# An antibody Fv against the Barwin domain of pro-hevein

A glutamate projects from a helix of the target, flanked by a tyrosine and an arginine. It belongs to the Barwin domain of pro-hevein, from Hevea brasiliensis, and both chains of the starting antibody reach it.

Target sequence: GSASNVLATYHLYNSQDHGWDLNAASAYCSTWDANKPYSWRSKYGWTAFCGPVGAHGQSSCGKCLSVTNTGTGAKTTVRIVDQCSNGGLDLDVNVFRQLDTDGKGYERGHITVNYQFVDCGD

Starting design: VH: QVQLVQSGAEVKKPGASVKVSCKASGYDILLSRFHWVRQAPGQGLEWMGRIFVLEDDTKYAPRLQDRVTMTRDTSTSTVYMELSSLRSEDTAVYYCARMGMSPEDRGMYWGQGTTVTVSS VL: DVVMTQSPLSLPVTLGQPASISCKSSQSLLDSDGIELLNWFQQRPGQSPRRLIYEGSNRDSGVPDRFSGSGSGTDFTLKISRVEAEDVGVYYCMQTDQYPYTFGQGTRLEIK

Predicted complex (target, then binder):
């Protein structure tokens, strides 16, 4: 599935500082994915998911999204590790800034993205 | 509601420093963005800089960059602006202003202002 | 620095009549998401500033609907559909597109 013109905010997961530990980051999906190998947990940057296309909650944990910033055109792949309530995505701040190549989304606190569910390759 | 209370008025001599505090009450400042704006007597508004509290990320107006420092103390819900090497043209009312990071928390709140007078 | 030019600088208005304030920027304030990075502030006599409009046209919470912002690119307008006594003060536009953020010179609104 895919969705267009979706709100994305950012969150400081501190994934590297926490050793990519989902419990230490208090991520919703930690209940099911905390014991995944380090290589799985650190393969992609993290996001919370509450978008208009795709199941919310446990059934989307661990799935991957291809995310494109509609303004800048920047694109990356993220893994769903958390829930949110903004109706879109809550990206790790490092992913957010990677997509926000003109810096204006960071100043405002949000960007507009398109996303598509994709194979994580794992 | 967010309420911002700034420290009291200051009288300083040229060459001194001033540190103005801005304390948020009833609210944790972690997800807040603060701006400092000053207004000289009878003049318009001048943006001095901003600090994003969670990120501890500062940006200053180039004219002030060598003399201004903005910091925060999340344990006391307080942000600070320090201006050094004061000159008479730094006489102004200094305001802190806060806004949030999310669409649901877009409100902008202002402190009451702190008058800083620089005179010999 | 982005220069923000307001006109008029002094605006006497009859109570109940409309008022319009212009703000021009020295460069476009439109970001890559189509957002106008222009804000409007009101400062009543003896008070701190108060944001009225953000992102070109969005009213801040608690701002009466008689205030509206419009415009794009380099030309922006704040309108008050029916001026009330409490609207006396100075109005500033401010751009947040480029550091340093900059204000217009201000427009003093007075009741005649």
């Amino acid at each position: 599935g895919s969705a267009s013109n979706v709100l994305a905010t950012y969150h400081l997961y501190n994934s590297q500082d926490h050793g990519w530990d989902l419990n230490a980051a208090s991520a919703y999906c930690s209940t099911w994915d905390a014991n995944k190998p380090y290589s799985w947990r650190s393969k992609y940057g993290w996001t919370a998911f509450c978008g208009p296309v795709g199941a919310h909650g446990q059934s989307s944990c661990g799935k991957c999204l291809s995310v494109t910033n509609t303004g800048t055109g920047a694109k990356t792949t993220v893994r769903i590790v958390d829930q949110c309530s903004n109706g879109g995505l809550d990206l790790d701040v490092n992913v957010f800034r990677q997509l926000d190549t003109d810096g204006k989304g960071y100043e405002r606190g949000h960007i507009t993205v398109n996303y598509q569910f994709v194979d994580c390759g794992d | 509601q967010v309420q911002l209370v700034q420290s009291g008025a200051e009288v300083k001599k040229p060459g001194a420093s001033v540190k103005v505090s801005c304390k948020a009450s009833g609210y944790d400042i972690l997800l807040s963005r603060f701006h400092w704006v000053r207004q000289a007597p009878g003049q318009g508004l001048e943006w001095m800089g901003r600090i994003f509290v969670l990120e501890d990320d500062t940006k200053y107006a180039p004219r002030l960059q060598d003399r201004v420092t903005m910091t925060r103390d999340t344990s006391t819900s307080t942000v600070y602006m320090e201006l050094s090497s004061l000159r008479s043209e730094d006489t102004a009312v200094y305001y802190c202003a806060r806004m949030g990071m999310s669409p649901e928390d877009r409100g902008m709140y202002w402190g009451q202002g702190t008058t800083v007078t620089v005179s010999s | 620095d982005v220069v923000m030019t307001q006109s008029p600088l002094s605006l006497p208005v009859t109570l109940g009549q409309p008022a319009s304030i212009s703000c021009k920027s020295s460069q476009s304030l439109l970001d890559s998401d189509g957002i106008e990075l222009l804000n409007w502030f009101q400062q009543r006599p003896g008070q701190s500033p108060r944001r009225l409009i953000y992102e070109g046209s969005n009213r801040d919470s608690g701002v009466p609907d008689r205030f509206s912002g419009s415009g794009s690119g380099t030309d922006f307008t704040l309108k008050i559909s029916r001026v009330e006594a409490e609207d006396v003060g100075v109005y500033y536009c401010m751009q947040t597109d480029q550091y340093p953020y900059t204000f217009g010179q201000g427009t003093r609104l007075e009741i005649k």

Binder residues carry the prefix HC (heavy chain) or LC (light chain), and unprefixed residues belong to the target. Numbering runs sequentially along each chain. All structures and outcomes here are computed predictions, unverified by experiment.

## The heavy chain at Y106 and E107

Design 1 makes the substitution HC R33F in CDR-H1, where the arginine hydrogen-bonds to Y10 and the backbones of Y106 and E107. The model suggests that this probably leaves the binder holding the target more tightly. The phenylalanine lies against Y106 and E107, while HC L30 and HC L31 gain contacts along Y10 to L12. A ring may be cheaper to bury here than a charge. HC R33F is carried forward.

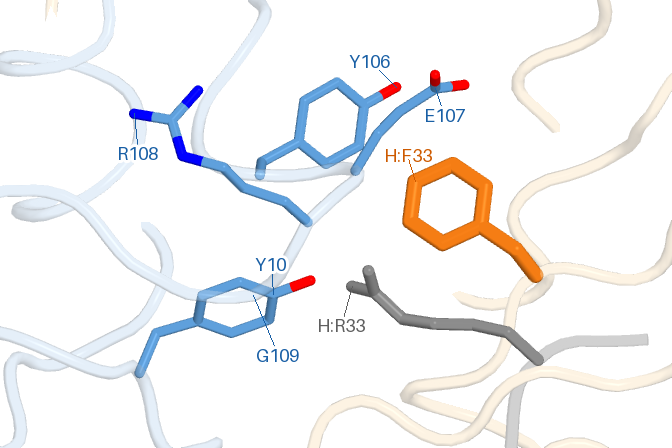
HC R33F beside Y10, Y106 and E107, with the old side chain gray, the new one orange and target residues blue. Only one of the repeated predictions is pictured each time, with dashes for its possible hydrogen bonds; some don't hold up in repeat predictions, and the text doesn't count them.

Design 2 combines HC F33W, at that same ring, with LC S32I, whose serine touches G71 and hydrogen-bonds to D102. Following these substitutions, the binder is expected to bind less tightly than the best design so far. The tryptophan keeps the packing and adds hydrogen bonds, but HC L30 and HC L54 lose L12. The isoleucine touches D102 without bonding to it. Either crowding or the lost bond could be responsible, and neither substitution stays.

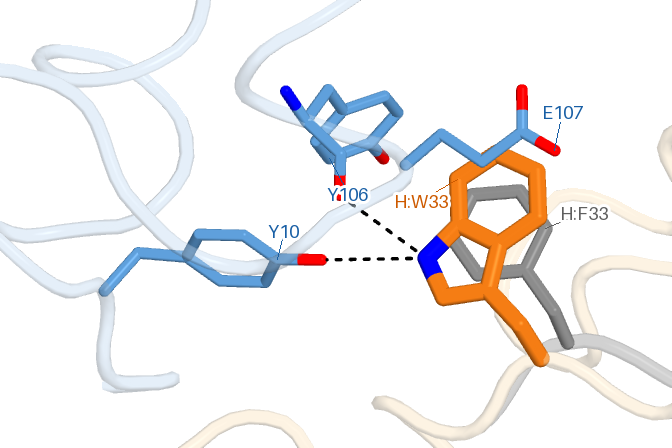
HC F33W with Y10, Y106 and E107.

Design 3 pairs HC F33G, removing the ring from Y106 and E107, with LC D97L, replacing a salt-bridge partner of K104. Our calculations indicate that the pair is roughly neutral toward complex formation, and it is not kept. The glycine makes no lasting contact, and the leucine retains only a backbone hydrogen bond to K104. HC H35 and HC F52 now reach E107, which may compensate.

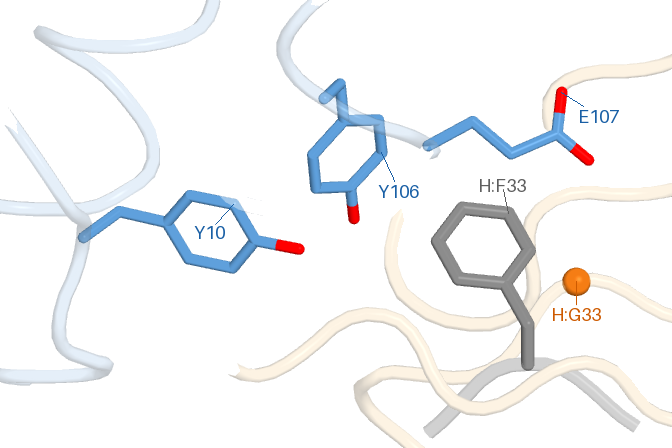
HC F33G with Y10, Y106 and E107.

## CDR-H2 and its surroundings

Design 4 introduces HC L54Y, where the leucine rests on L12 and V93. This variant is predicted to bind about as well as the best design so far. The tyrosine keeps both contacts and adds a hydrogen bond to N14, which perhaps only replaces one with water. The leucine stays.

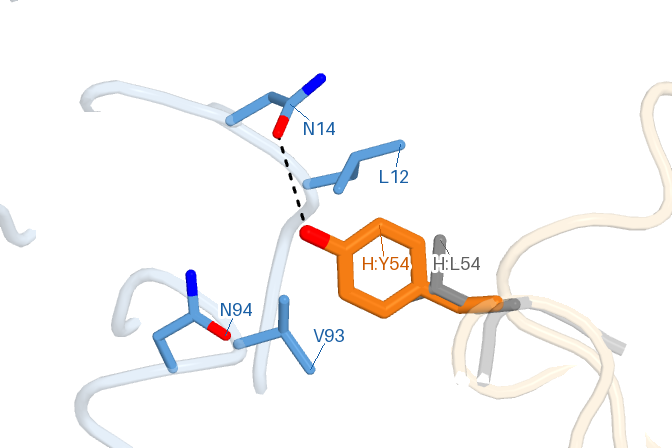
HC L54Y near L12, N14 and V93.

Design 5 shortens two side chains through HC E55D and LC I35V. The glutamate forms a salt bridge with R97, and the isoleucine touches R108 and H110. Due to these substitutions, the modelled interaction is reinforced, and both are carried forward. The aspartate keeps the bridge, HC D57 joins it at R97, and the valine still meets R108. LC S32 and LC D33 gain hydrogen bonds. Shorter side chains may let their neighbors settle closer, though neither substitution can be credited alone.

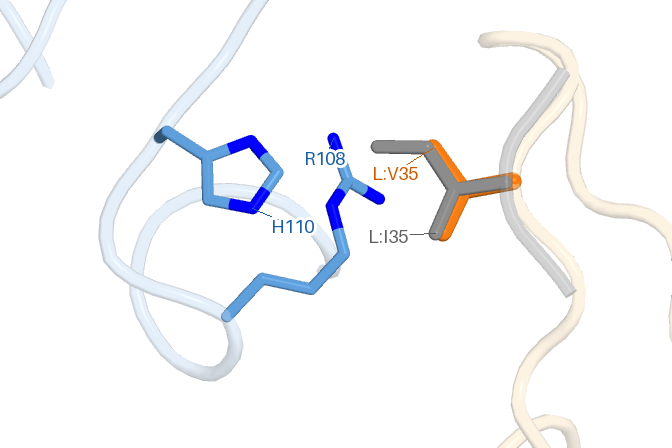
LC I35V beside R108 and H110.

Design 6 makes HC F33L at the ring against Y106 and E107, HC L54W at the leucine on L12 and V93, and HC S102M at a serine with no stable contact. In the model, these probably leave the binder binding less tightly, and all are dropped. The tryptophan reaches further, to Y10 and Y106, but HC L31 loses Y10 and H11. HC L33 only grazes E107, and the methionine finds no partner. The larger ring may displace useful packing.

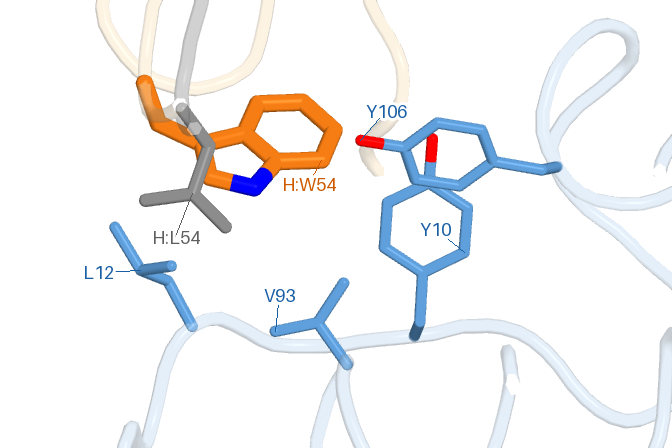
HC L54W among Y10, L12, V93 and Y106.

## Around E107 and R108

Design 7 makes LC D33Q in CDR-L1, where the aspartate bridges to R108 and hydrogen-bonds to T112. Following this substitution, the binder is expected to bind about as tightly as the best design so far. The glutamine bonds to N69, T70, R108 and the T112 backbone, and lies against I111 and T112. This wider network may just offset the lost salt bridge. The next design keeps the aspartate.

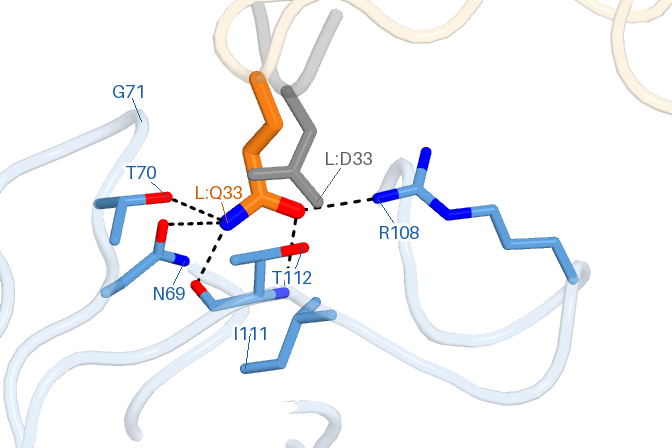
LC D33Q with N69, T70, R108, I111 and T112.

Design 8 tests HC F33K, replacing the ring on Y106 and E107. Our calculations indicate that this disfavors complex formation, so the phenylalanine stays. The lysine does form a salt bridge with E107, but the ring's packing goes, and HC D57 loses R97 and Y106. The ion pair may not repay the cost of stripping water from the lysine.

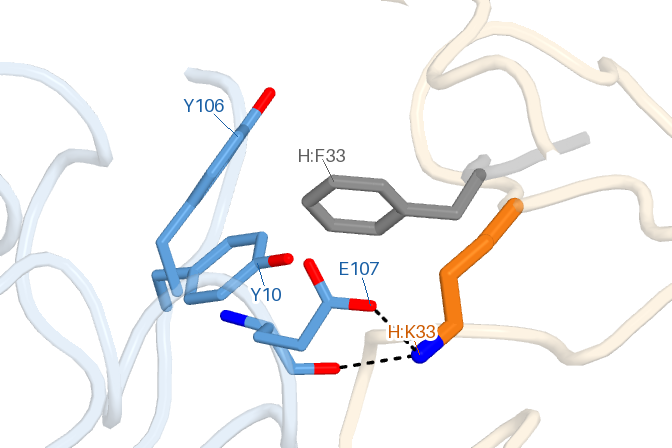
HC F33K with Y10, Y106 and E107.

## CDR-H3 and neighboring loops

Design 9 combines HC P103M, HC R106D and LC Y101H. The proline rests on T9, the arginine brushes T9 and R108 to H110, and the tyrosine hydrogen-bonds to E107. The variant is predicted to bind about as well as the best design so far, and is not adopted. The methionine reaches C84 and N86, the aspartate has no steady partner, and the histidine preserves the E107 bond. Small gains and losses may cancel.

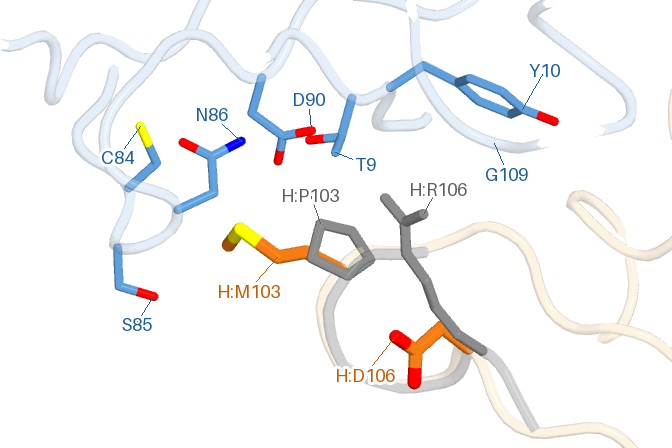
HC P103M and HC R106D near T9, C84, N86 and G109.

Design 10 makes HC L31M, HC M101W and HC R106L. The leucine touches Y10, H11, L12 and V93, the methionine spans Y10, E107 and R108, and the arginine makes only glancing contacts. By the model, the trio probably leaves the binder binding far less tightly, and it is discarded. HC M31 loses H11, the tryptophan meets Y10 and H11 but leaves the helix, and HC L106 touches H110. The bulky ring may disturb the loop, but these contacts do not clearly explain so large a drop.

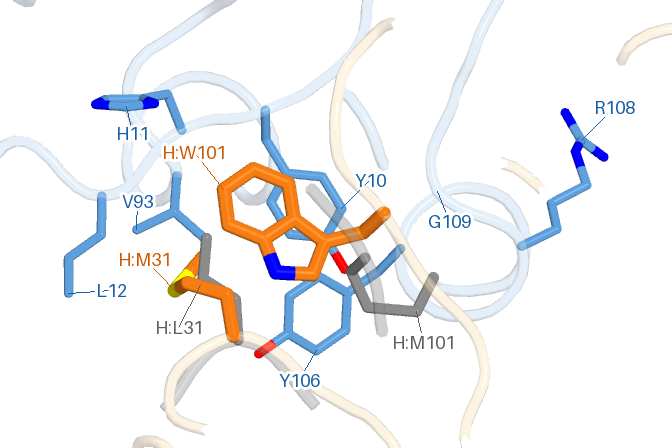
HC M101W and HC L31M around Y10, H11, L12 and V93.

## The light chain along K104 and R108

Design 11 introduces LC L37D, where the leucine lies against R108. Following this substitution, the binder is expected to bind about as tightly as the best design so far, so the leucine stays. The aspartate only skims K104 and R108, and is perhaps too short to pair with either charge.

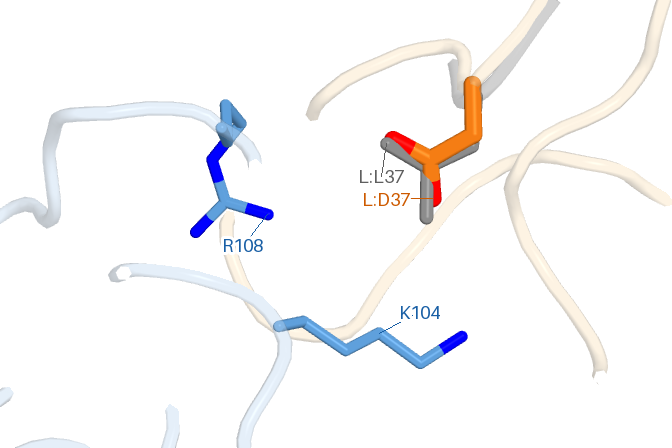
LC L37D beside K104 and R108.

Design 12 combines HC M101G, LC D33Q and LC Y99F. The methionine touches Y10, E107 and R108, the aspartate bonds to R108 and T112, and the tyrosine hydrogen-bonds to E107. Due to these substitutions, the computed interaction is slightly reinforced, and all three are carried forward. The glycine makes little contact, the glutamine rebuilds its network from design 7, and the phenylalanine rests on E107. LC E55 gains a salt bridge with R108, possibly using room the methionine vacates. LC D33Q alone is neutral, so the gain presumably needs at least one companion substitution.

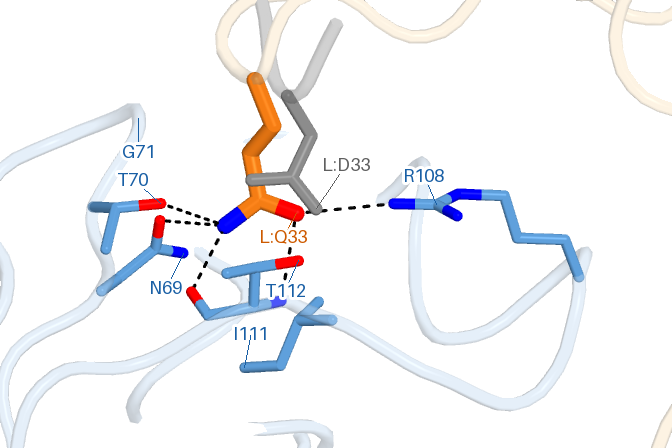
LC D33Q among N69, T70, R108, I111 and T112.

Design 13 pairs HC R50H, at an arginine bridging to E107, with LC L37Y, at a leucine now touching K104. Our calculations indicate that the pair disfavors complex formation, and it is dropped. The histidine scarcely reaches E107. The tyrosine covers K104 and R108, but LC D31 loses its R108 bridge and LC S32 loses G71 and D102. The missing E107 bridge or a displaced CDR-L1 could each account for this.

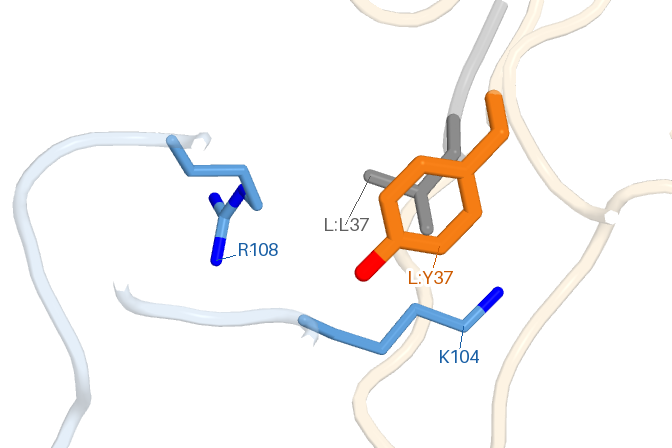
LC L37Y beside K104 and R108.

Design 14 makes LC Q33L, replacing the amide bonded to N69, T70, R108 and T112. This variant is predicted to bind less avidly than the best design so far. The leucine fits against T70, G71, I111 and T112, but its side chain cannot hydrogen-bond. Since aspartate and glutamine both serve here, polarity seems to matter. The glutamine stays.

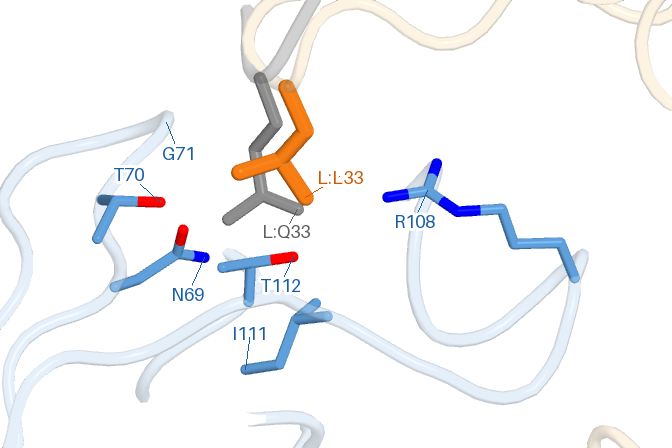
LC Q33L with T70, G71, R108, I111 and T112.

## The heavy chain around T9 and Y10

Design 15 tests HC F33K in the updated background, where the ring still lies on Y106 and E107. Due to this substitution, the predicted interaction is greatly undermined, and the phenylalanine stays. The lysine hydrogen-bonds to both backbones, as the starting arginine does, but forms no salt bridge. LC E55 also loses its R108 bridge. Again, burying a positive charge here appears costly.

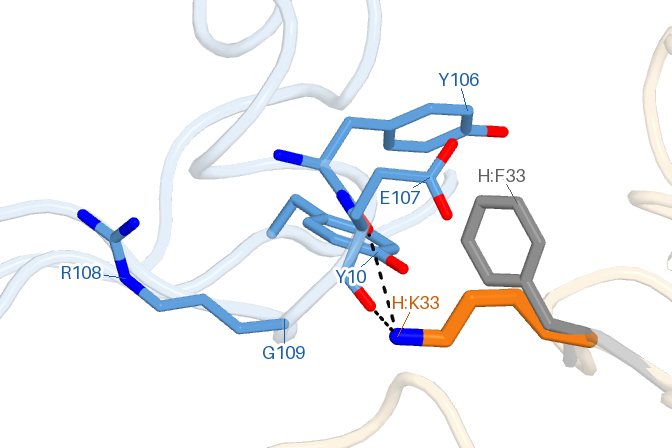
HC F33K near Y10, Y106, E107 and R108.

Design 16 makes HC P103M alone, replacing the proline on T9. The model suggests that this probably leaves the binder binding slightly more tightly, and it is kept. The methionine stretches across C84, S85, N86 and D90, plausibly covering surface that proline cannot reach. In design 9, the accompanying substitutions or the different background may mask this small benefit.

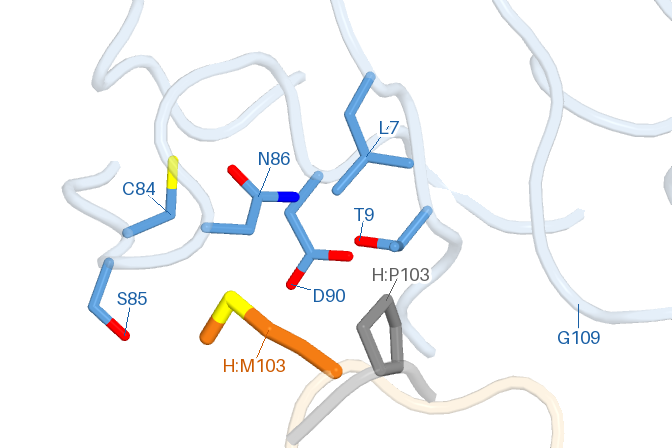
HC P103M with T9, C84, S85, N86 and D90.

## The whole interface

Design 16 is the best overall, carrying HC R33F, HC E55D, HC M101G, HC P103M, LC D33Q, LC I35V and LC Y99F. It is predicted to bind far better than the start, and its interface is modelled with confidence.

Final design: VH: QVQLVQSGAEVKKPGASVKVSCKASGYDILLSFFHWVRQAPGQGLEWMGRIFVLDDDTKYAPRLQDRVTMTRDTSTSTVYMELSSLRSEDTAVYYCARMGGSMEDRGMYWGQGTTVTVSS VL: DVVMTQSPLSLPVTLGQPASISCKSSQSLLDSQGVELLNWFQQRPGQSPRRLIYEGSNRDSGVPDRFSGSGSGTDFTLKISRVEAEDVGVYYCMQTDQFPYTFGQGTRLEIK

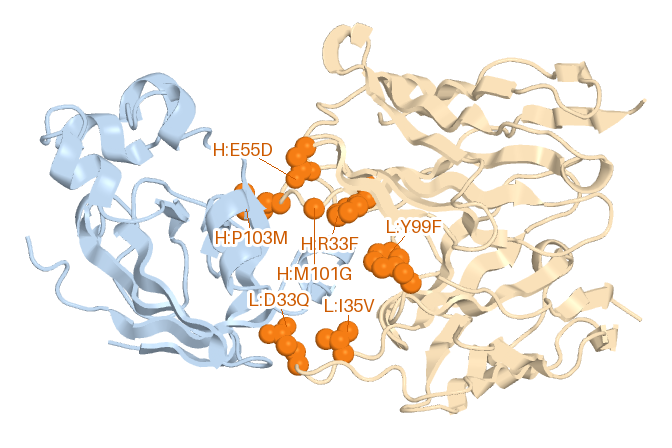
The final complex, with the target pale blue, the binder pale orange and side chains that differ from the start as orange spheres.

The predictions favor a binder that surrounds the helix bearing Y106, E107 and R108. They favor phenylalanine at HC 33, although a glycine design holds level, with HC R50 and LC Y101 supplying polar partners for E107. LC 33 is best kept as a hydrogen-bonding residue, and methionine at HC 103 adds a little. In the favored design, CDR-H1 leucines cover Y10 to L12, while acids meet the target's positive charges: HC D55 and HC D57 at R97, LC D31 and LC E55 at R108, and LC D97 at K104.

The predictions argue most clearly against a positive charge at HC 33 and leucine at LC 33. Designs that add tryptophan at HC 33, HC 54 or HC 101, or replace HC R50, also fare worse, although none of those substitutions is tested alone.